Designing a minibinder against PhoB

How does a small protein grip a surface that mixes greasy side chains with charges and exposed backbone? It has to cover the nonpolar parts while giving polar groups a substitute for the water they lose. That is the problem at this site, mostly helices and loops, on the phosphate regulon transcriptional regulatory protein PhoB from Burkholderiaceae.

Target sequence: MAHRVYFDSTDDFIMWRPIDAINPVSTPRVLVVDDYPVGADALQLLLEQNGFEARTVNDARLACAVAEEWLPFAVVVDVAMPGMTGLELARRLRAGALTCEMLLVAFTARTSQADRTRALEAGFDVHCAKPLTPSRLLTVLASVVSR

Starting binder, 72 residues: MGFKDLSPEQKEVYRTMKKNHPNFLRKLIKKVAKRYKEEFGKDLSEEETLVIILSSKDFFALYKHLIKLLKD

The predicted pose of the binder on its target:
Amino acid sequence: MAHRVYFDSTDDFIMWRPIDAINPVSTPRVLVVDDYPVGADALQLLLEQNGFEARTVNDARLACAVAEEWLPFAVVVDVAMPGMTGLELARRLRAGALTCEMLLVAFTARTSQADRTRALEAGFDVHCAKPLTPSRLLTVLASVVSR
Amino acid sequence: MGFKDLSPEQKEVYRTMKKNHPNFLRKLIKKVAKRYKEEFGKDLSEEETLVIILSSKDFFALYKHLIKLLKD
Repeated sequence: MAHRVYFDSTDDFIMWRPIDAINPVSTPRVLVVDDYPVGADALQLLLEQNGFEARTVNDARLACAVAEEWLPFAVVVDVAMPGMTGLELARRLRAGALTCEMLLVAFTARTSQADRTRALEAGFDVHCAKPLTPSRLLTVLASVVSR
Repeated sequence: MGFKDLSPEQKEVYRTMKKNHPNFLRKLIKKVAKRYKEEFGKDLSEEETLVIILSSKDFFALYKHLIKLLKD
């Protein structure tokens, strides 16, 4: 069965969940989970310039607790992290009652077809190629909030 | 390592950001310095913080795609 893609998906940006299937956003909060701190800091500042509240967690093992407490509408995750991977984090977020419907975005240098399939199977809604697609990332997040 | 030890490409990133996006650069310096204080107990100078930013592989890779999205 072919996987459906949405929102002008390309080789460096894929969306598997339609925008209208995402819950309405009351607070535009984005959690960034990435163990590379300077790039994550820069992404957080970019998000803040674009009207989002943003927080960064540099250890995936802490991210579920932060997501459950802060309740972001979206979690942007680098898949390739030491210790707990972003794939494991996505599975945990999908299993959590408070986090299971959050928009999960893989923003990662892991861009092979196998990497993308693993991201889809782990529960990611969007795969953005790092470092190429911060514009596409912003556009998707803004489109969800503006609905 | 000091600013003068950065590569020509790293120095050009600094000049572009300082000229075109000085407020973003200032906020990034503050945020990185704050992280170092909180996580490592280190009080970085502005120059030390700038060298960390410009030598960071993850930031350097992201920079050219991010810079066109920055607001003045």

The binder meets the site mainly through its second and fourth helices. Each mutant is made from the parent, meaning the best design so far, and compared with it. However plausible they seem, all structures and binding effects here are computed, not measured.

1. How does p.Lys27Gln+p.Glu39Ala+p.Leu69Met change affinity for the target? It is predicted to lower it. Binder Gln27 still touches target Leu45, binder Met69 keeps the leucine's partners, and binder Ala39 gives up only a glancing contact with target Asn58. Elsewhere, binder Leu62 leaves target Phe107, and the backbone of binder Lys71 loses its hydrogen bond to target Gln49. No single substitution can be blamed.

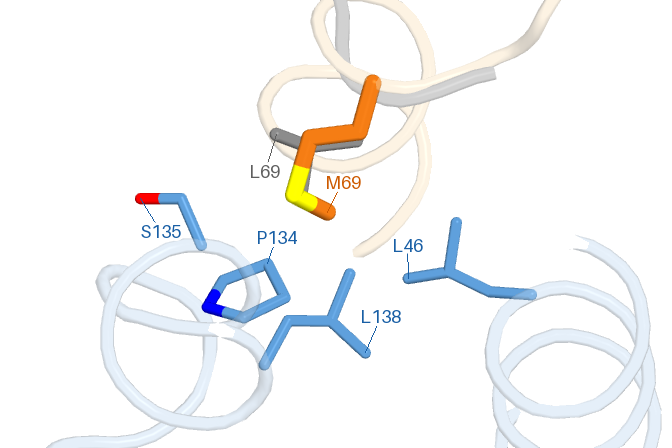
Position 69 in p.Leu69Met lies beside target Leu46, Pro134, Ser135 and Leu138, with the old side chain gray, the new one orange and target residues blue. The close-ups each come from a single predicted structure, whose polar contacts are dashed; only those that persist from model to model count as bonds in the text.

2. What does p.Asp58Gly do to binding? It weakens predicted binding. In helix 4, binder Asp58 rests against target Tyr36 and hydrogen-bonds to the backbone of target Gly39. Glycine loses that bond and only grazes the tyrosine, and nearby packing thins despite new backbone bonds to target Tyr36. Aspartate plausibly suits the start of this target helix, where backbone amides would welcome a short carboxylate.

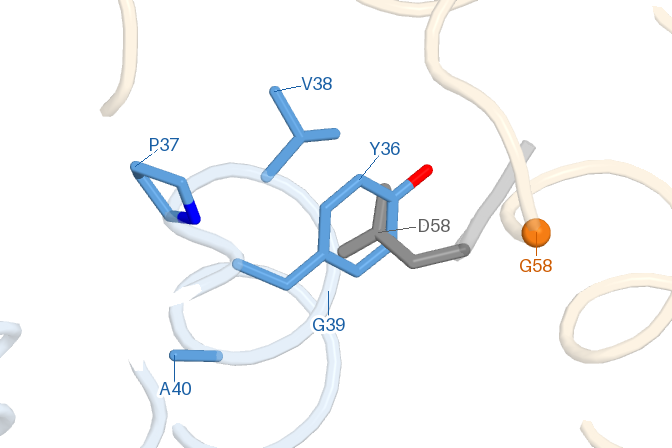
The site of p.Asp58Gly is shown with target Tyr36 through Ala40.

3. On a budget that covers only improved binders, does p.Asp58Glu+p.Ala61Lys+p.His65Asn qualify? It doesn't; predicted binding falls sharply. Binder Glu58 trades the bond to target Gly39 for a salt bridge with target Lys130, but approaches target Asp34 and Asp78, which may repel it. Binder Lys61 still touches target Pro131, while binder Asn65 bonds to that proline's backbone instead of packing against it. Their shares of the loss cannot be separated.

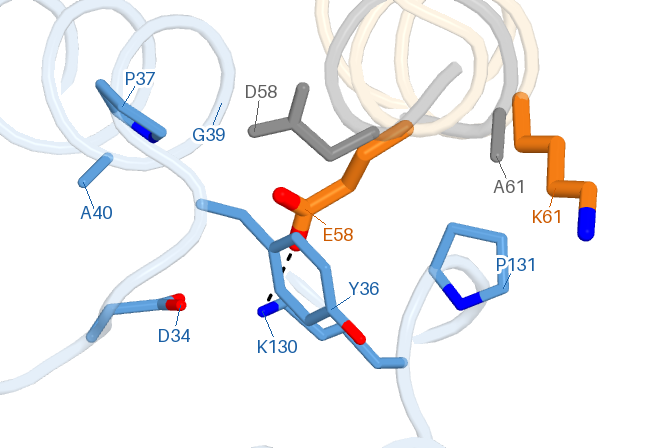
Substitutions p.Asp58Glu+p.Ala61Lys appear near target Asp34, Tyr36, Lys130 and Pro131.

4. How does p.His65Tyr alter the way the binder recognises the target? Modelled recognition becomes much worse. Binder His65 in helix 4 lies against target Pro131, Leu132 and Pro134, and tyrosine loses the last of these. Binder contacts with target Phe107, Leu46 and Gln49 also drop away, suggesting that in this parent the larger ring unsettles the helix around it.

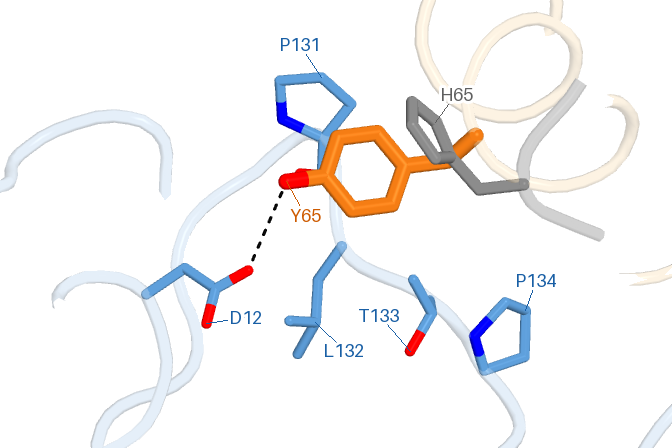
The site of p.His65Tyr is shown with target Asp12 and Pro131 through Pro134.

5. How does p.Ile53Phe+p.Asp58Trp+p.Leu66Ile change affinity? It is expected to lower it greatly. In the parent, binder Ile53 in helix 3 covers target Val38, binder Asp58 bonds to target Gly39, and binder Leu66 meets target Ala42 and Leu46. The mutant cannot be placed reliably, so crowding by the new rings is only a guess.

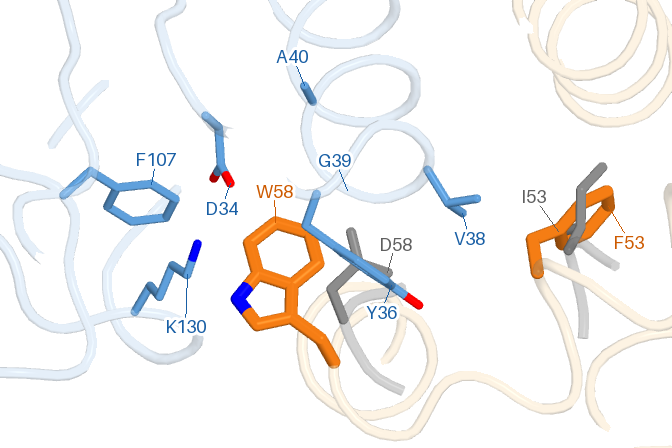
Substitutions p.Ile53Phe+p.Asp58Trp appear with target Tyr36, Val38, Gly39 and Phe107.

6. What does p.Leu69Phe do to binding? It weakens computed binding severely. Near the end of helix 4, binder Leu69 nestles among target Leu46, Pro134, Ser135 and Leu138. Phenylalanine keeps only the last two, and binder Leu62 slips off target Gly39. Both side chains are hydrophobic, so the likely problem is shape: a broad, flat ring fits less well than a branched chain.

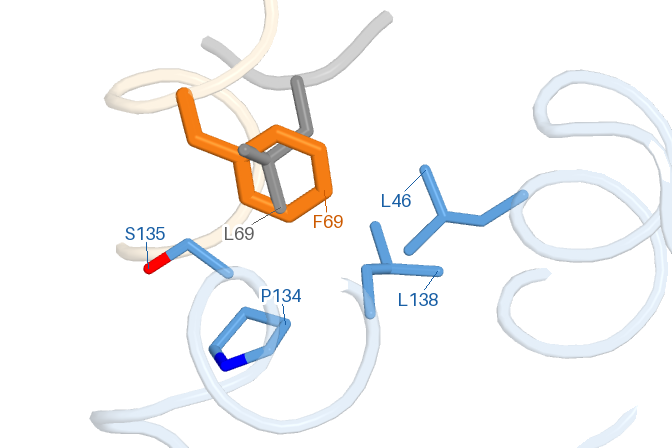
The site of p.Leu69Phe is shown with target Leu46, Pro134, Ser135 and Leu138.

7. If only gains are worth paying for, does p.Arg35Tyr+p.Leu62Met+p.His65Phe qualify? No; predicted binding drops steeply. Replacing binder Arg35 in helix 2 removes a salt bridge with target Asp41. Binder Met62 loses target Gly39, as does binder Asp58, which now sits by target Lys130 and Asp34. Binder Phe65 keeps the histidine's partners. The lost polar pairings may matter, but no substitution is isolated.

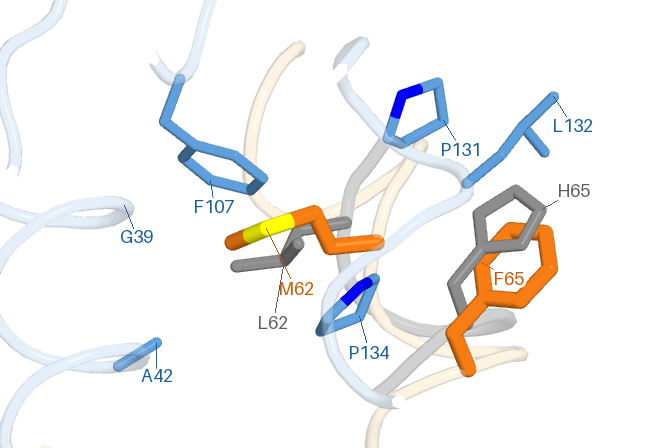
Substitutions p.Leu62Met+p.His65Phe appear near target Gly39, Phe107, Pro131 and Pro134.

8. How does p.Ile53Leu+p.Asp58Ala+p.Leu70Lys alter recognition? It worsens greatly in the model. Binder Leu53 only brushes target Val38, the methyl of binder Ala58 cannot hydrogen-bond to target Gly39, and binder Lys70 has no lasting contact. The binder shifts, and its Lys31 loses a hydrogen bond to target Gln44, perhaps because a looser hold at one spot disturbs the rest.

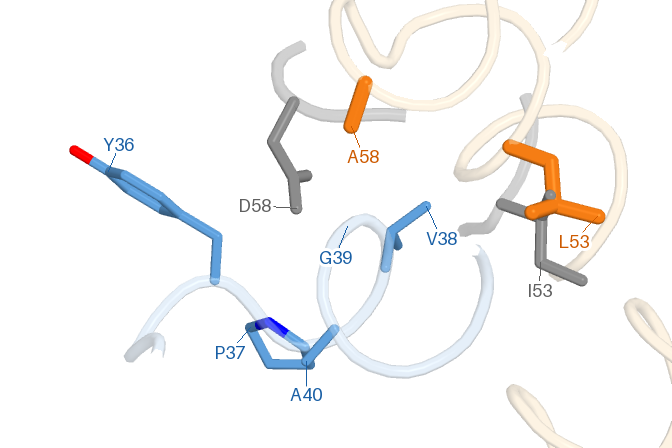
Substitutions p.Ile53Leu+p.Asp58Ala appear beside target Tyr36 through Ala40.

9. How does p.Val32Leu+p.Ser56Phe+p.Asp58Leu change affinity? A large decrease is predicted. In the parent, binder Val32 skims target Val38 and Asp41, while binder Ser56, in a loop, rests on that valine. Added bulk and the missing carboxylate could both hurt, but there is no trustworthy bound arrangement to check.

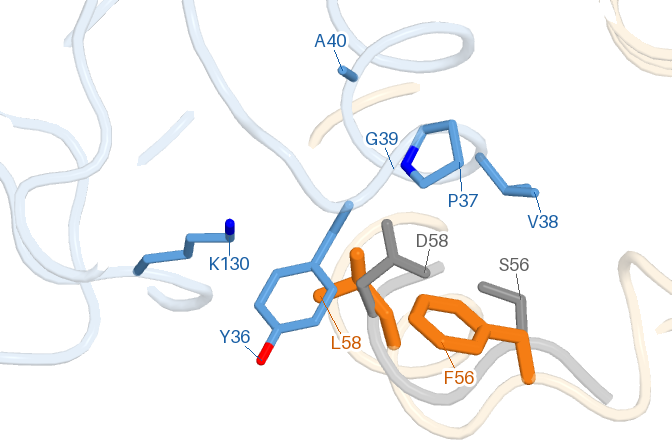
Substitutions p.Ser56Phe+p.Asp58Leu are overlaid on the parent's pose near target Tyr36, Val38 and Gly39.

10. What does p.Met17Ala+p.Glu38Arg+p.Leu66Met do to binding? Nothing notable; predicted binding holds steady and the parent stays. Binder positions 17 and 38 make no stable target contact before or after. Flexible binder Met66 keeps target Ala42 and Leu46 and adds Pro134. Binder Asp58 loses its bond to target Gly39, so that bond alone may not explain the aspartate's value.

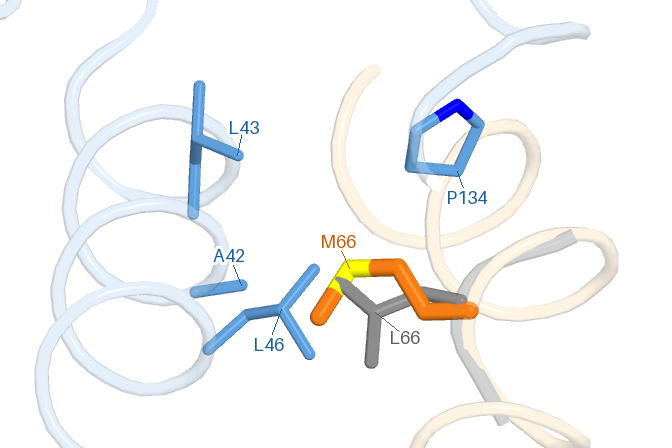
The site of p.Leu66Met is shown with target Ala42, Leu43, Leu46 and Pro134.

11. With room in the budget only for better binders, does p.Lys64Pro qualify? It does; predicted binding goes up, and this mutant becomes the parent. Neither lysine nor proline at this helix 4 position touches the target steadily, so contacts do not explain the gain. Proline restricts the backbone and might adjust the helix's shape, but that is conjecture.

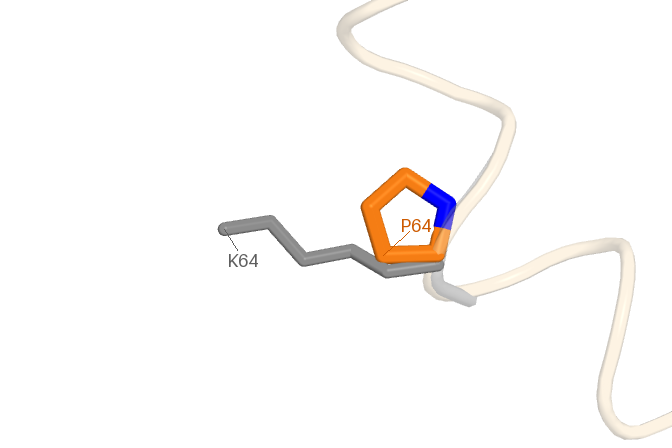
The site of p.Lys64Pro is shown, with no target residue near enough to draw.

12. How does p.Ser45Asn+p.His65Tyr+p.Leu70Ile alter recognition? Modelled recognition improves, and all three substitutions join Pro64 in the new parent. In the binder's loops, Asn45 stays off the target and Ile70, like the leucine, only grazes target Leu46 and Gln49. Binder Tyr65 holds target Pro131, Leu132 and, unlike in mutant 4, Pro134. The neighbouring binder proline or the accompanying substitutions may let the ring settle, though the credit belongs to the combination.

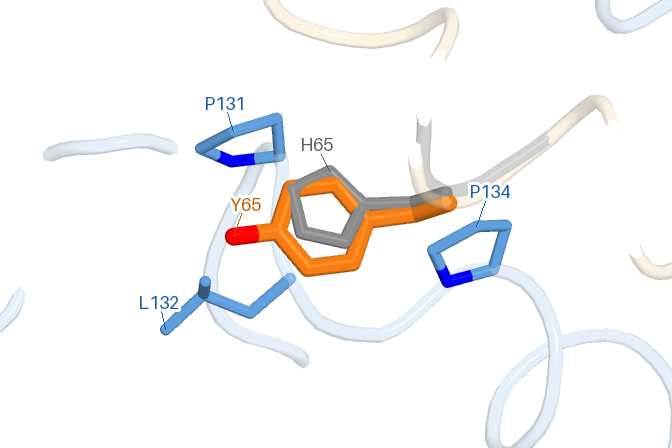
The site of p.His65Tyr is shown with target Pro131, Leu132 and Pro134.

13. How does p.Leu66Met change affinity? It is predicted to leave it about the same, so it is not kept. Binder Leu66 touches target Ala42 in this parent, and methionine also reaches target Leu46. An extra contact need not bring a benefit; either nonpolar chain seems adequate.

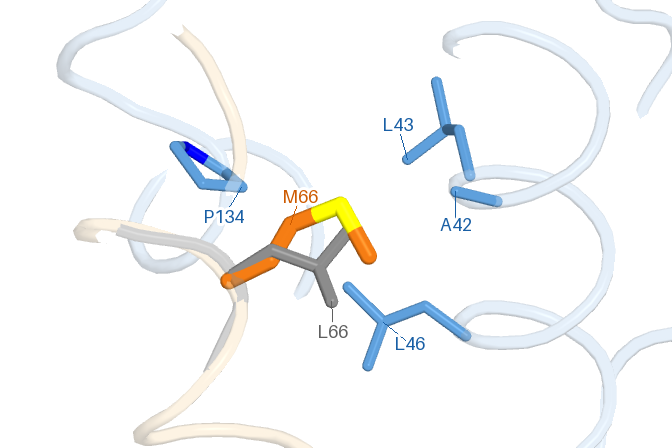
Substitution p.Leu66Met appears beside target Ala42, Leu43, Leu46 and Pro134.

14. What does p.Lys57Ala+p.Asp58Glu+p.Leu66Met do to binding? It weakens computed binding. Binder position 57 has no steady target partner, and binder Met66 is neutral alone, so suspicion falls on binder Glu58. It again exchanges the bond to target Gly39 for a salt bridge with target Lys130, close to the target's acidic Asp34 and Asp78.

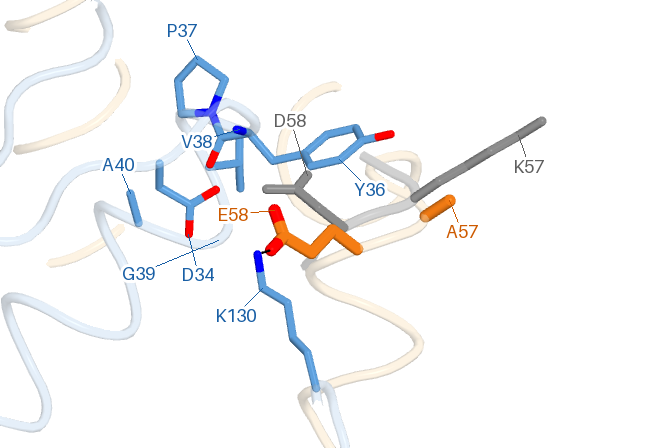
Substitutions p.Lys57Ala+p.Asp58Glu appear near target Asp34, Tyr36, Gly39 and Lys130.

15. If only improvements can be funded, does p.Phe24Leu+p.Glu39Lys+p.Tyr65His qualify? It doesn't; predicted binding falls a long way. The mutant removes the ring of binder Phe24, which covers target Ala42 and Leu45, reverses a charge near target Asn58, and restores binder His65. With no dependable model of the complex, the cause remains unresolved.

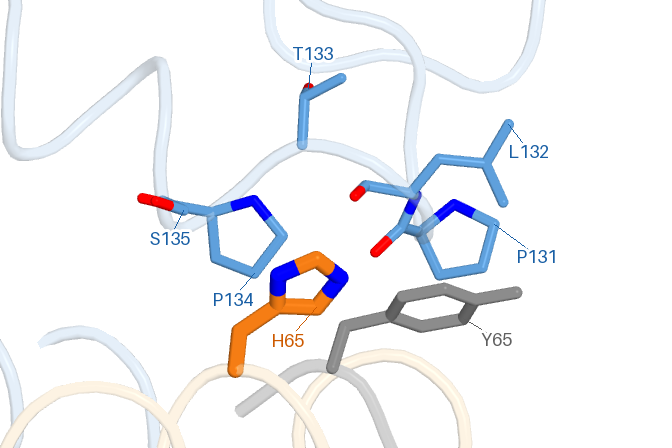
Substitution p.Tyr65His is overlaid on the parent's pose beside target Pro131 through Ser135.

16. How does p.Asp58Glu alter recognition? It is predicted to worsen it. Binder Glu58 still touches target Tyr36 but loses the bond to target Gly39, and binder Lys31 loses its bond to target Gln44. The charge is unchanged and no close approach of like charges appears, so the extra methylene itself seems to spoil the fit.

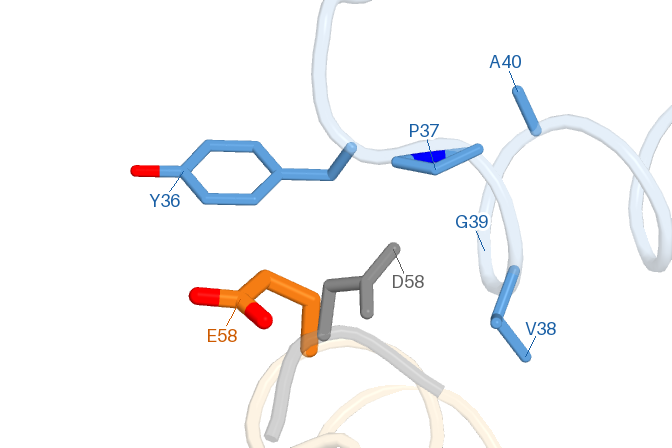
The site of p.Asp58Glu is shown with target Tyr36 through Ala40.

The best design overall is mutant 12, which carries p.Ser45Asn+p.Lys64Pro+p.His65Tyr+p.Leu70Ile relative to the start. It is predicted to bind better than the starting design, with a confidently modelled interface.

Final sequence: MGFKDLSPEQKEVYRTMKKNHPNFLRKLIKKVAKRYKEEFGKDLNEEETLVIILSSKDFFALYPYLIKLIKD

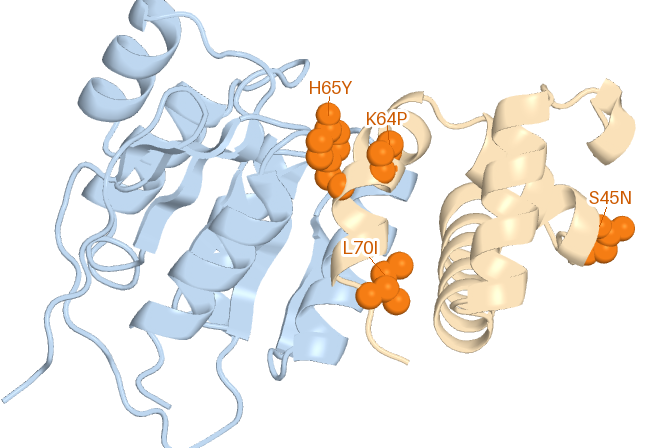
The whole final complex shows the target in pale blue and the binder in pale orange, with side chains that differ from the start as orange spheres.

So what does this target want from a binder? The predictions favour nonpolar cover for target Val38, Ala42 and Leu45, supplied by binder Phe24, Leu28, Ile53 and Phe59. Alongside, binder Lys31 and Arg35 give polar partners to target Gln44 and Asp41, and binder Leu62 reaches target Phe107, although none of these positions is tested alone.

On binder helix 4, the predictions favour a short aspartate at 58 beside target Gly39, leucine or methionine at 66, and leucine at 69. Binder position 65 suits a ring against the target's prolines, with tyrosine favoured only in the company of binder Pro64, Asn45 and Ile70. Proline at 64 helps on its own, even without a steady contact. The changes to avoid are lengthening or replacing the aspartate, putting phenylalanine at 69 and, more tentatively, adding bulk around target Val38 or giving up the salt bridge to target Asp41.